# Designing a nanobody against a Nocardiopsis immunity protein

The target is a contact-dependent growth inhibition system immunity protein from Nocardiopsis.

Target sequence (possibly a single domain): MSNIEEKYPTIKKLFITYLHQDWTIDGENLPDLFENLKALQGMSADLIQEINSLLSENYSNEDLDYIFFNRWLAGYEPDEDEGETWHDVLRQIRSISESYSQK

Starting nanobody, numbered sequentially like the target: QVQLVESGGGSVQPGESLRLSCQASGRDSNLRVMAWYRQAPGKQRELVARIKRSGSTAYGDSAWGRFTISRDNTRNTVYLQMTSLNVEDTAVYYCNGRNKDPGRPHVAIFYWGRGTQVTVSS

All structures and binding effects here are computer predictions, not measurements.

## 1. Arg98Met + His106Lys + Phe110Trp

In the binder's CDR3 loop, Arg98 forms a salt bridge with target Asp65, His106 lies along target residues 76–79, and Phe110 packs against target Gln21, Leu73 and Ala74. What happens when all three change?

Prediction: The modelled interaction gets much weaker, so the starting design remains the parent sequence. The binder shifts, losing those contacts except the one to Gln21. Lys106 pairs with target Glu84, apparently too little compensation.

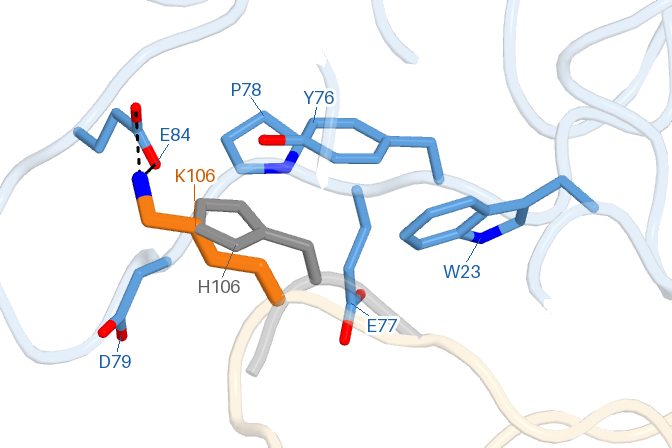
His106Lys near target Tyr76 and Glu84, with the old side chain gray, the new one orange and target residues blue. Throughout, dashed lines are the polar contacts of just the one model drawn; the text follows the consensus of the predictions, so the two can differ.

## 2. Arg32Lys + Ser56Leu + Phe110Asp

Arg32 in CDR1 pairs with target Glu77 and Glu80, Ser56 in CDR2 grazes target Glu62, and Phe110 covers target Leu73 and Ala74. How do these substitutions fare?

Prediction: The modelled interaction weakens, and the parent stays. Leu56 packs against Glu62, but Lys32 keeps only Glu77 and Asp110 touches only target Gln21. A carboxylate is probably a poor partner for the nonpolar patch it leaves uncovered.

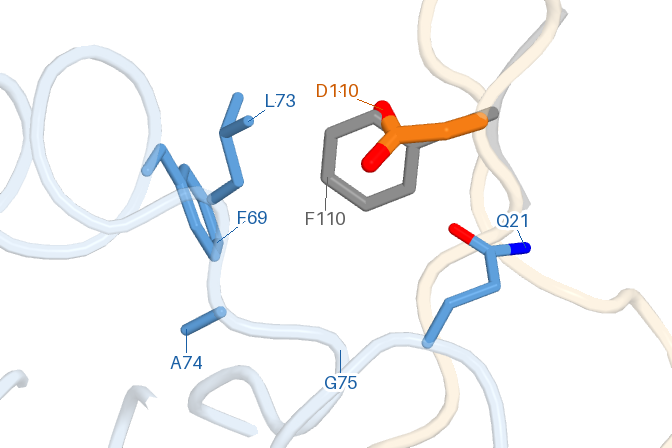
Phe110Asp near target Gln21, Leu73 and Ala74.

## 3. Arg50Asn + Lys52Arg

In CDR2, Arg50 pairs with target Glu62 and rests on target Asn70, while Lys52 pairs with target Asp65. What follows from moving the arginine?

Prediction: The modelled interaction gets stronger, and this design becomes the parent sequence. Asn50 gives up Glu62 but hydrogen-bonds to Asn70, and Arg52 retains Asp65. That hydrogen bond may help, as may new packing between binder Val107 and target Thr24.

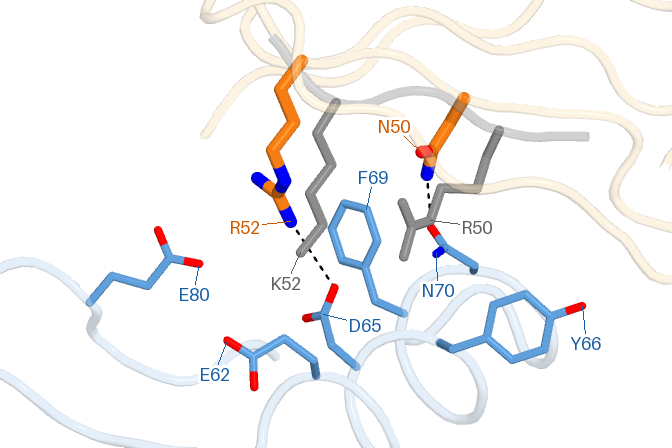
Arg50Asn + Lys52Arg near target Glu62, Asp65 and Asn70.

## 4. Asn50Arg + Pro105Gly + Ala108Thr

Asn50 bonds to target Asn70. In CDR3, Pro105 touches target Asp79, and Ala108 makes a backbone hydrogen bond with target Gly75. Is this trio a gain or a loss?

Prediction: A stronger modelled interaction makes this the new parent. Arg50 keeps Asn70, and both it and binder Arg52 reach target Glu62. Gly105 makes little contact, while Thr108 adds hydrogen bonds to Gly75 and target Glu77. The richer polar network is a plausible cause, though no substitution is tested alone.

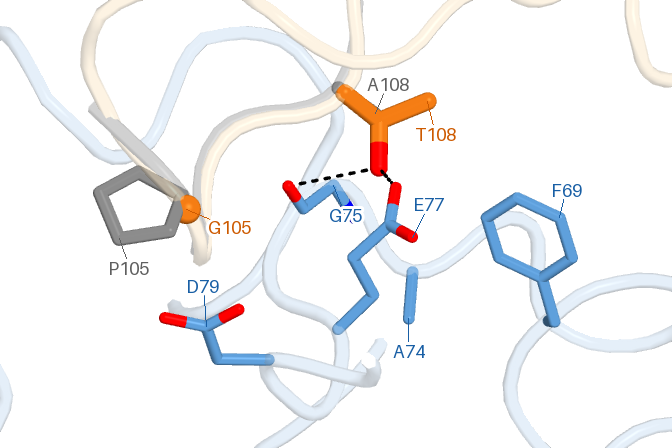
Ala108Thr + Pro105Gly near target Gly75, Glu77 and Asp79.

## 5. Ser56Asn + Ala58Gly + Lys100Tyr

Ser56 has no steady partner, Ala58 in CDR2 packs against target Tyr66, and Lys100 in CDR3 pairs with target Asp79 and Asp81. What do these replacements do?

Prediction: The modelled interaction becomes far weaker, leaving design 4 as parent. The binder docks differently, with Asn56 bonding to target Asp65 and Asn70. Gly58 loses Tyr66 and neutral Tyr100 cannot form salt bridges, so both may loosen the original arrangement.

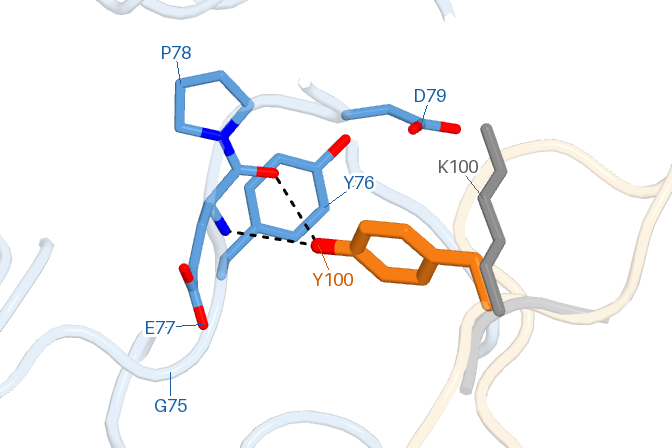
Lys100Tyr near target Glu77 and Asp79, with the old binder laid onto the new pose.

## 6. Val33Thr + Arg52Tyr + Tyr59Met

Val33 in CDR1 brushes target Phe69, Arg52 pairs with target Glu62 and Asp65, and the backbone of Tyr59 in CDR2 bonds to target Tyr66. How does the interface respond?

Prediction: The modelled interaction is much weaker, and the parent is kept. Thr33 and Met59 behave much like their predecessors, but Tyr52 offers Asp65 only a hydrogen bond, and binder Arg50 also loses Glu62. Lost charge pairing is the likeliest explanation.

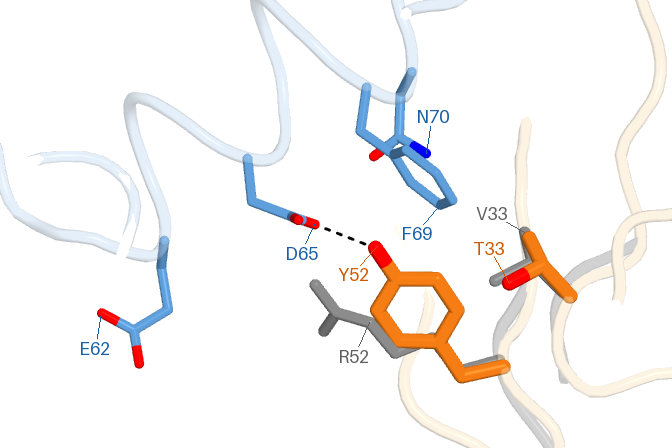
Arg52Tyr + Val33Thr near target Glu62, Asp65 and Phe69.

## 7. Gly105Lys + His106Asn + Phe110Leu

Gly105 skims the target, His106 hydrogen-bonds to target Tyr76 and Glu84 and packs along residues 76–79, and Phe110 covers the target's Leu73 patch. What comes of adding a charge and removing two rings?

Prediction: The modelled interaction gets weaker, so the parent holds. Lys105 touches target Asp79. Asn106 preserves the hydrogen bonds but packs less, and Leu110 leaves the patch for target Phe69. The rings' broad surfaces may be what is missing.

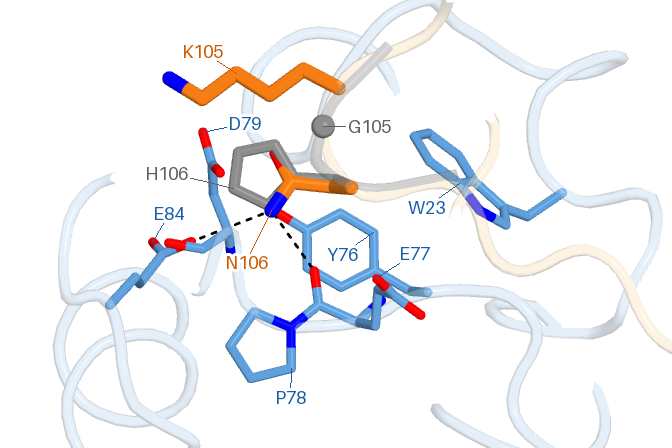
His106Asn + Gly105Lys near target Tyr76, Asp79 and Glu84.

## 8. Lys100Phe + Thr108Ser

Lys100 pairs with target Asp79 and Asp81, while Thr108 bonds to target Gly75 and Glu77 and touches target Phe69. Which way does this pair move the design?

Prediction: The modelled interaction weakens sharply, and neither substitution is carried forward. Ser108 loses Phe69 but retains hydrogen bonds to Gly75 and Glu77. Phe100 packs against Glu77 and Asp79 without balancing their charge, which makes it the likelier problem.

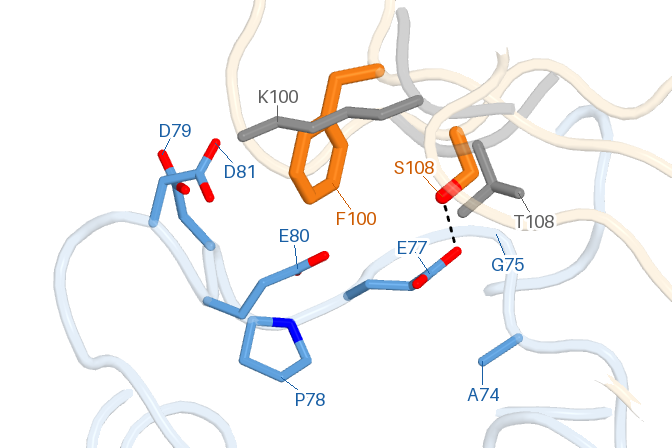
Thr108Ser + Lys100Phe near target Gly75, Glu77, Asp79 and Asp81.

## 9. Ser56Lys + Thr108Ile

Ser56 has no regular contact, whereas Thr108 sits close against target Gly75 and Glu77. What is the effect of larger side chains at both?

Prediction: A far weaker modelled interaction leaves the parent in place. Lys56 finds no partner, and Ile108 loses its hydrogen bonds and merely grazes target Thr24. Isoleucine may be too bulky to let the two backbones meet.

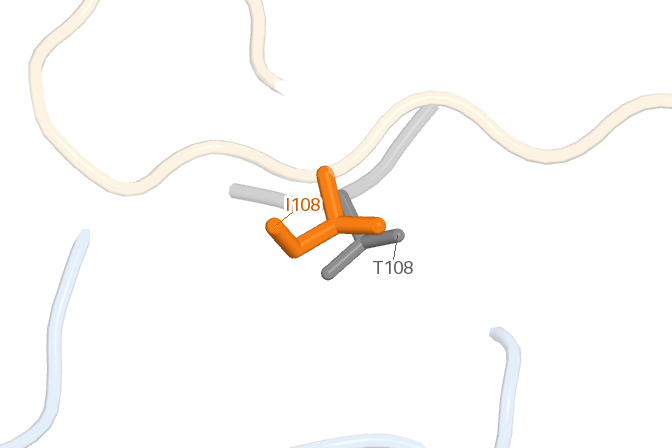
Thr108Ile, with the old binder laid onto the new pose and no target residue close enough to draw.

## 10. Tyr59Asn + Phe110Pro

Tyr59 bonds through its backbone to target Tyr66, and Phe110 spans target Gln21 and residues 73–75. What do asparagine and proline bring?

Prediction: The modelled interaction gets much weaker, and the parent is unchanged. Asn59 loses its bond, Pro110 has no steady contact, and the binder shifts, pulling its framework Tyr37 off target Asn70 and Leu73. Proline's short, rigid ring probably cannot fill the phenylalanine's place.

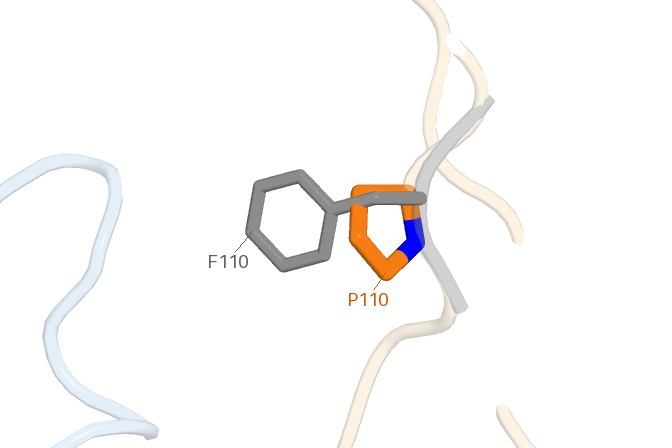
Phe110Pro, with the old binder laid onto the new pose and no target residue within drawing range.

## 11. Arg50Gln + His106Met

Arg50 engages target Glu62 and Asn70, and His106 hydrogen-bonds to target Tyr76 and Glu84. How do glutamine and methionine compare?

Prediction: They give a much weaker modelled interaction and are dropped. Gln50 keeps Asn70, but neither it nor binder Arg52 pairs with Glu62. Met106 packs against target Trp23 and Tyr76 without side-chain hydrogen bonds. Design 3 tolerated a neutral residue 50, so the losses may matter in combination.

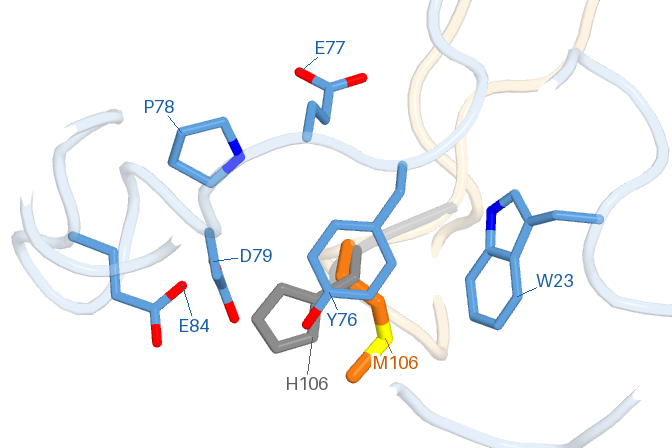
His106Met near target Trp23, Tyr76 and Glu84.

## 12. Ser56Thr + Tyr59His + Phe110Tyr

Ser56 lacks a partner, Tyr59 bonds to target Tyr66, and Phe110 packs against target Gln21 and residues 73–75. What do three conservative substitutions yield?

Prediction: The modelled interaction turns far weaker, so design 4 remains the parent. Thr56 and His59 make no steady contact. Tyr110 bonds to the target's Ala74 backbone but loses Gln21 and Gly75. The lost Tyr66 bond and narrower packing could both contribute.

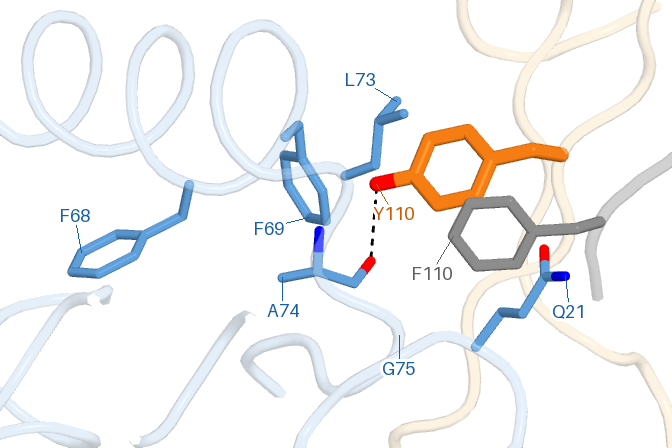
Phe110Tyr near target Gln21, Leu73 and Ala74.

## 13. Arg50Lys + Arg98Leu + Gly105Asp

Arg50 holds target Glu62 and Asn70, Arg98 packs on target Phe69 and bonds to its backbone, and Gly105 lies near target Glu77 and Asp79. What happens as the binder's charge falls?

Prediction: The modelled interaction is greatly weakened, and the parent stands. In a different docking arrangement, Lys50 pairs with Glu77, Leu98 hardly touches the target and Asp105 has no partner. Losing positive charge probably suits this acidic surface poorly.

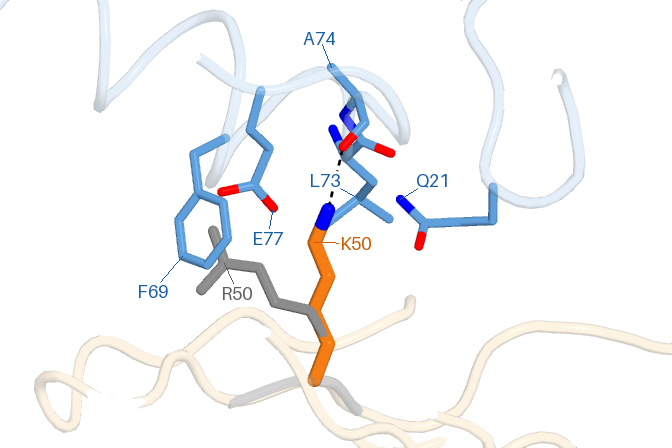
Arg50Lys near target Phe69, Leu73 and Glu77, with the old binder laid onto the new pose.

## 14. Arg52Lys + Val107Ala + Thr108Tyr

Arg52 pairs with target Glu62 and Asp65, Val107 packs against target Trp23 and Thr24, and Thr108 bonds to target Gly75. How does redistributing bulk play out?

Prediction: The modelled interaction gets much weaker, and the parent is retained. Lys52 trades Glu62 for target Glu80, Ala107 keeps only Trp23, and Tyr108 loses Gly75. As with isoleucine, a large residue 108 seems to obstruct backbone pairing.

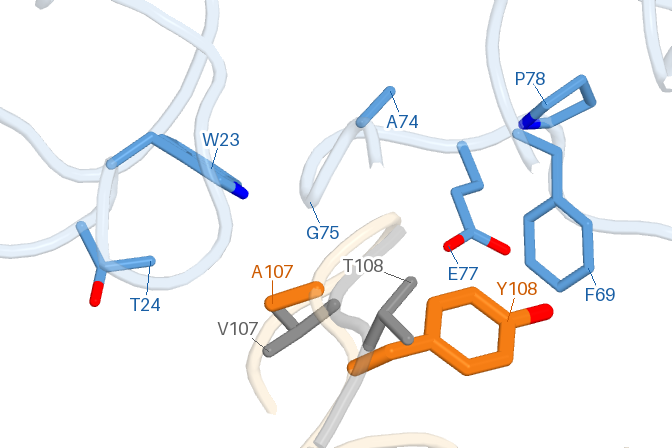
Thr108Tyr + Val107Ala near target Trp23, Thr24 and Gly75.

## 15. His106Tyr + Thr108Ser

His106 lies along target residues 76–79 and bonds to target Glu84, while Thr108 bonds to target Gly75 and Glu77. What do a larger ring and a smaller alcohol do together?

Prediction: The modelled interaction strengthens, and this design becomes the parent sequence. Tyr106 gives up Glu84 but packs against target Trp23, Asn29 and Tyr76 and bonds to the target's Glu28 backbone. Ser108 holds Gly75 and Glu77. The tyrosine's reach plausibly helps, and serine's presence here further implicates Lys100Phe in design 8.

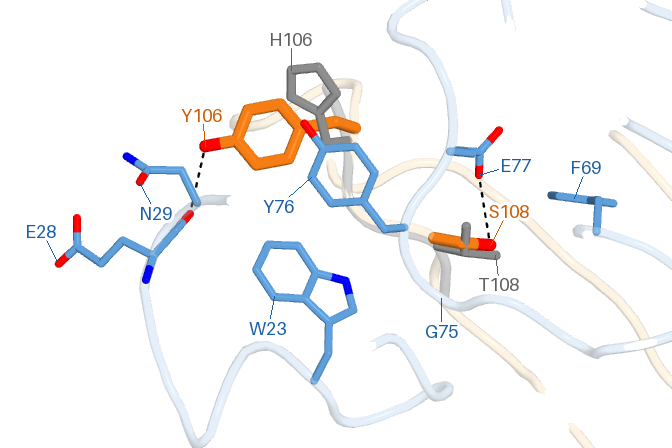
His106Tyr + Thr108Ser near target Trp23, Glu28, Asn29 and Gly75.

## 16. Tyr106Thr + Phe110Tyr

Tyr106 reaches target Trp23, Glu28 and Asn29, and Phe110 covers the target's Leu73 patch. What results from moving the tyrosine?

Prediction: The modelled interaction is far weaker, so design 15 stays the parent. Thr106 loses all three partners, while Tyr110 keeps most of its packing and bonds to the target backbone. Position 106 looks more responsible, although design 12 also fared badly with Tyr110.

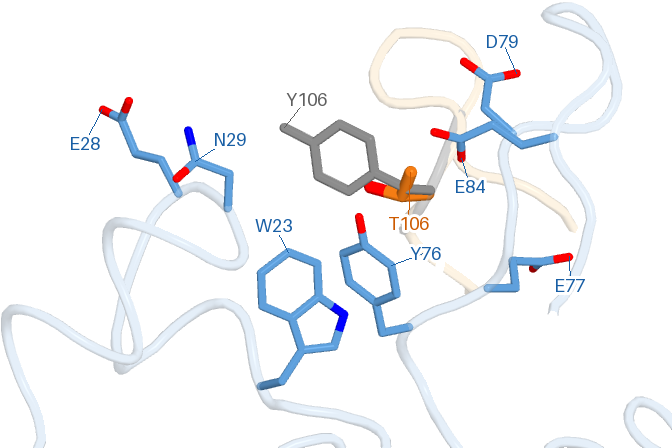
Tyr106Thr near target Trp23, Glu28 and Tyr76.

## 17. Tyr106Leu + Ser108Asn

Tyr106 and Ser108 make backbone hydrogen bonds with target Glu77 and Gly75, respectively. How do leucine and asparagine fare there?

Prediction: The modelled interaction gets much weaker, and both are discarded. No reliable arrangement emerges, so contacts cannot explain the result. Leucine's shorter reach and asparagine's extra bulk are possible causes.

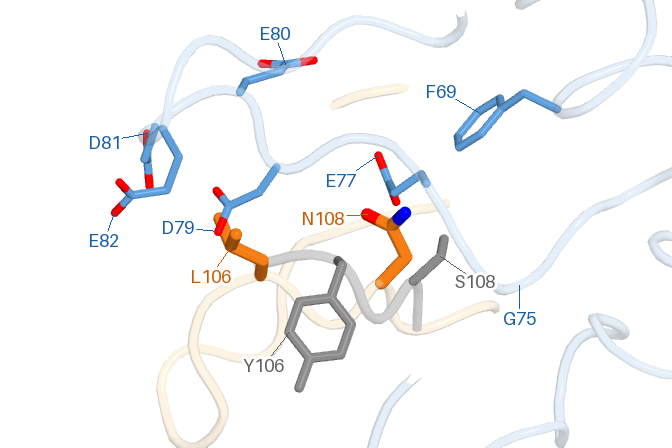
Tyr106Leu + Ser108Asn near target Gly75 and Glu77, with the variant laid onto the earlier design's pose.

## 18. Arg98Tyr + Tyr106Asn

Arg98 bonds to the backbone of target Phe69 and Ala74, and Tyr106 packs against target Trp23 and Tyr76. What if the ring sits at 98 instead?

Prediction: A much weaker modelled interaction leaves the parent as it is. The binder's placement is too uncertain to assign contacts, though every design that replaces Arg98 fares poorly.

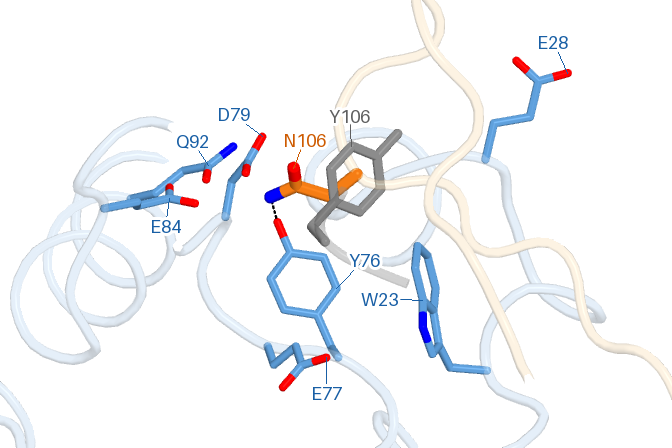
Tyr106Asn near target Trp23, Glu28 and Tyr76.

## 19. Arg32Lys + Arg50Leu + Tyr106Glu

Arg32 pairs with target Glu77, Arg50 with target Glu62, and Tyr106 bonds to the target's Glu28 backbone. Where do these substitutions lead?

Prediction: The modelled interaction weakens greatly, and the parent is kept. The complex is again too uncertain to interpret, but removing a positive charge and adding a negative one may invite repulsion from the acidic target.

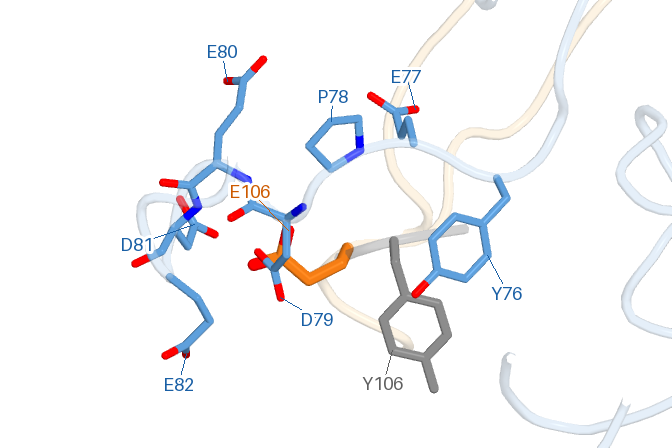
Tyr106Glu near target Glu77 and Asp79, with the variant laid onto the earlier design's pose.

## What this target wants from a binder

Design 15 is the best overall, carrying Lys52Arg + Pro105Gly + His106Tyr + Ala108Ser relative to the start. Its modelled interaction is far stronger, and its interface is confidently predicted.

Final sequence: QVQLVESGGGSVQPGESLRLSCQASGRDSNLRVMAWYRQAPGKQRELVARIRRSGSTAYGDSAWGRFTISRDNTRNTVYLQMTSLNVEDTAVYYCNGRNKDPGRGYVSIFYWGRGTQVTVSS

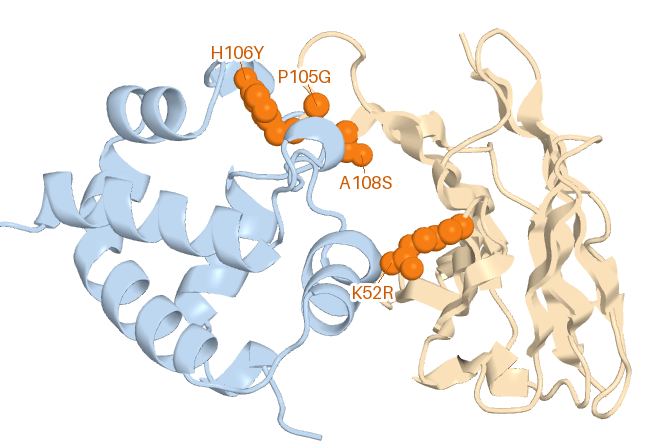
The whole final complex, with the target pale blue, the binder pale orange and side chains that differ from the start as orange spheres.

The predictions favor positive side chains facing the target's acids: binder Arg50 and Arg52 at Glu62, Arg52 also at Asp65, and Arg32 and Lys100 at Glu77. They also favor Arg98 against the target backbone.

In CDR3, they favor tyrosine at 106 reaching target Trp23 and Glu28, valine at 107, and a small residue such as serine or threonine at 108, where the backbone pairs with target Gly75. Phe110 and framework Tyr37 and Trp112 cover target Leu73, while binder Leu47, Ala58 and Tyr59 meet target Tyr66.

The predictions disfavor bulk at 108, uncharged rings at 52 or 100, nonaromatic residues at 106, added acids and replacing Phe110. Because substitutions always come in groups, each single-position preference remains an inference.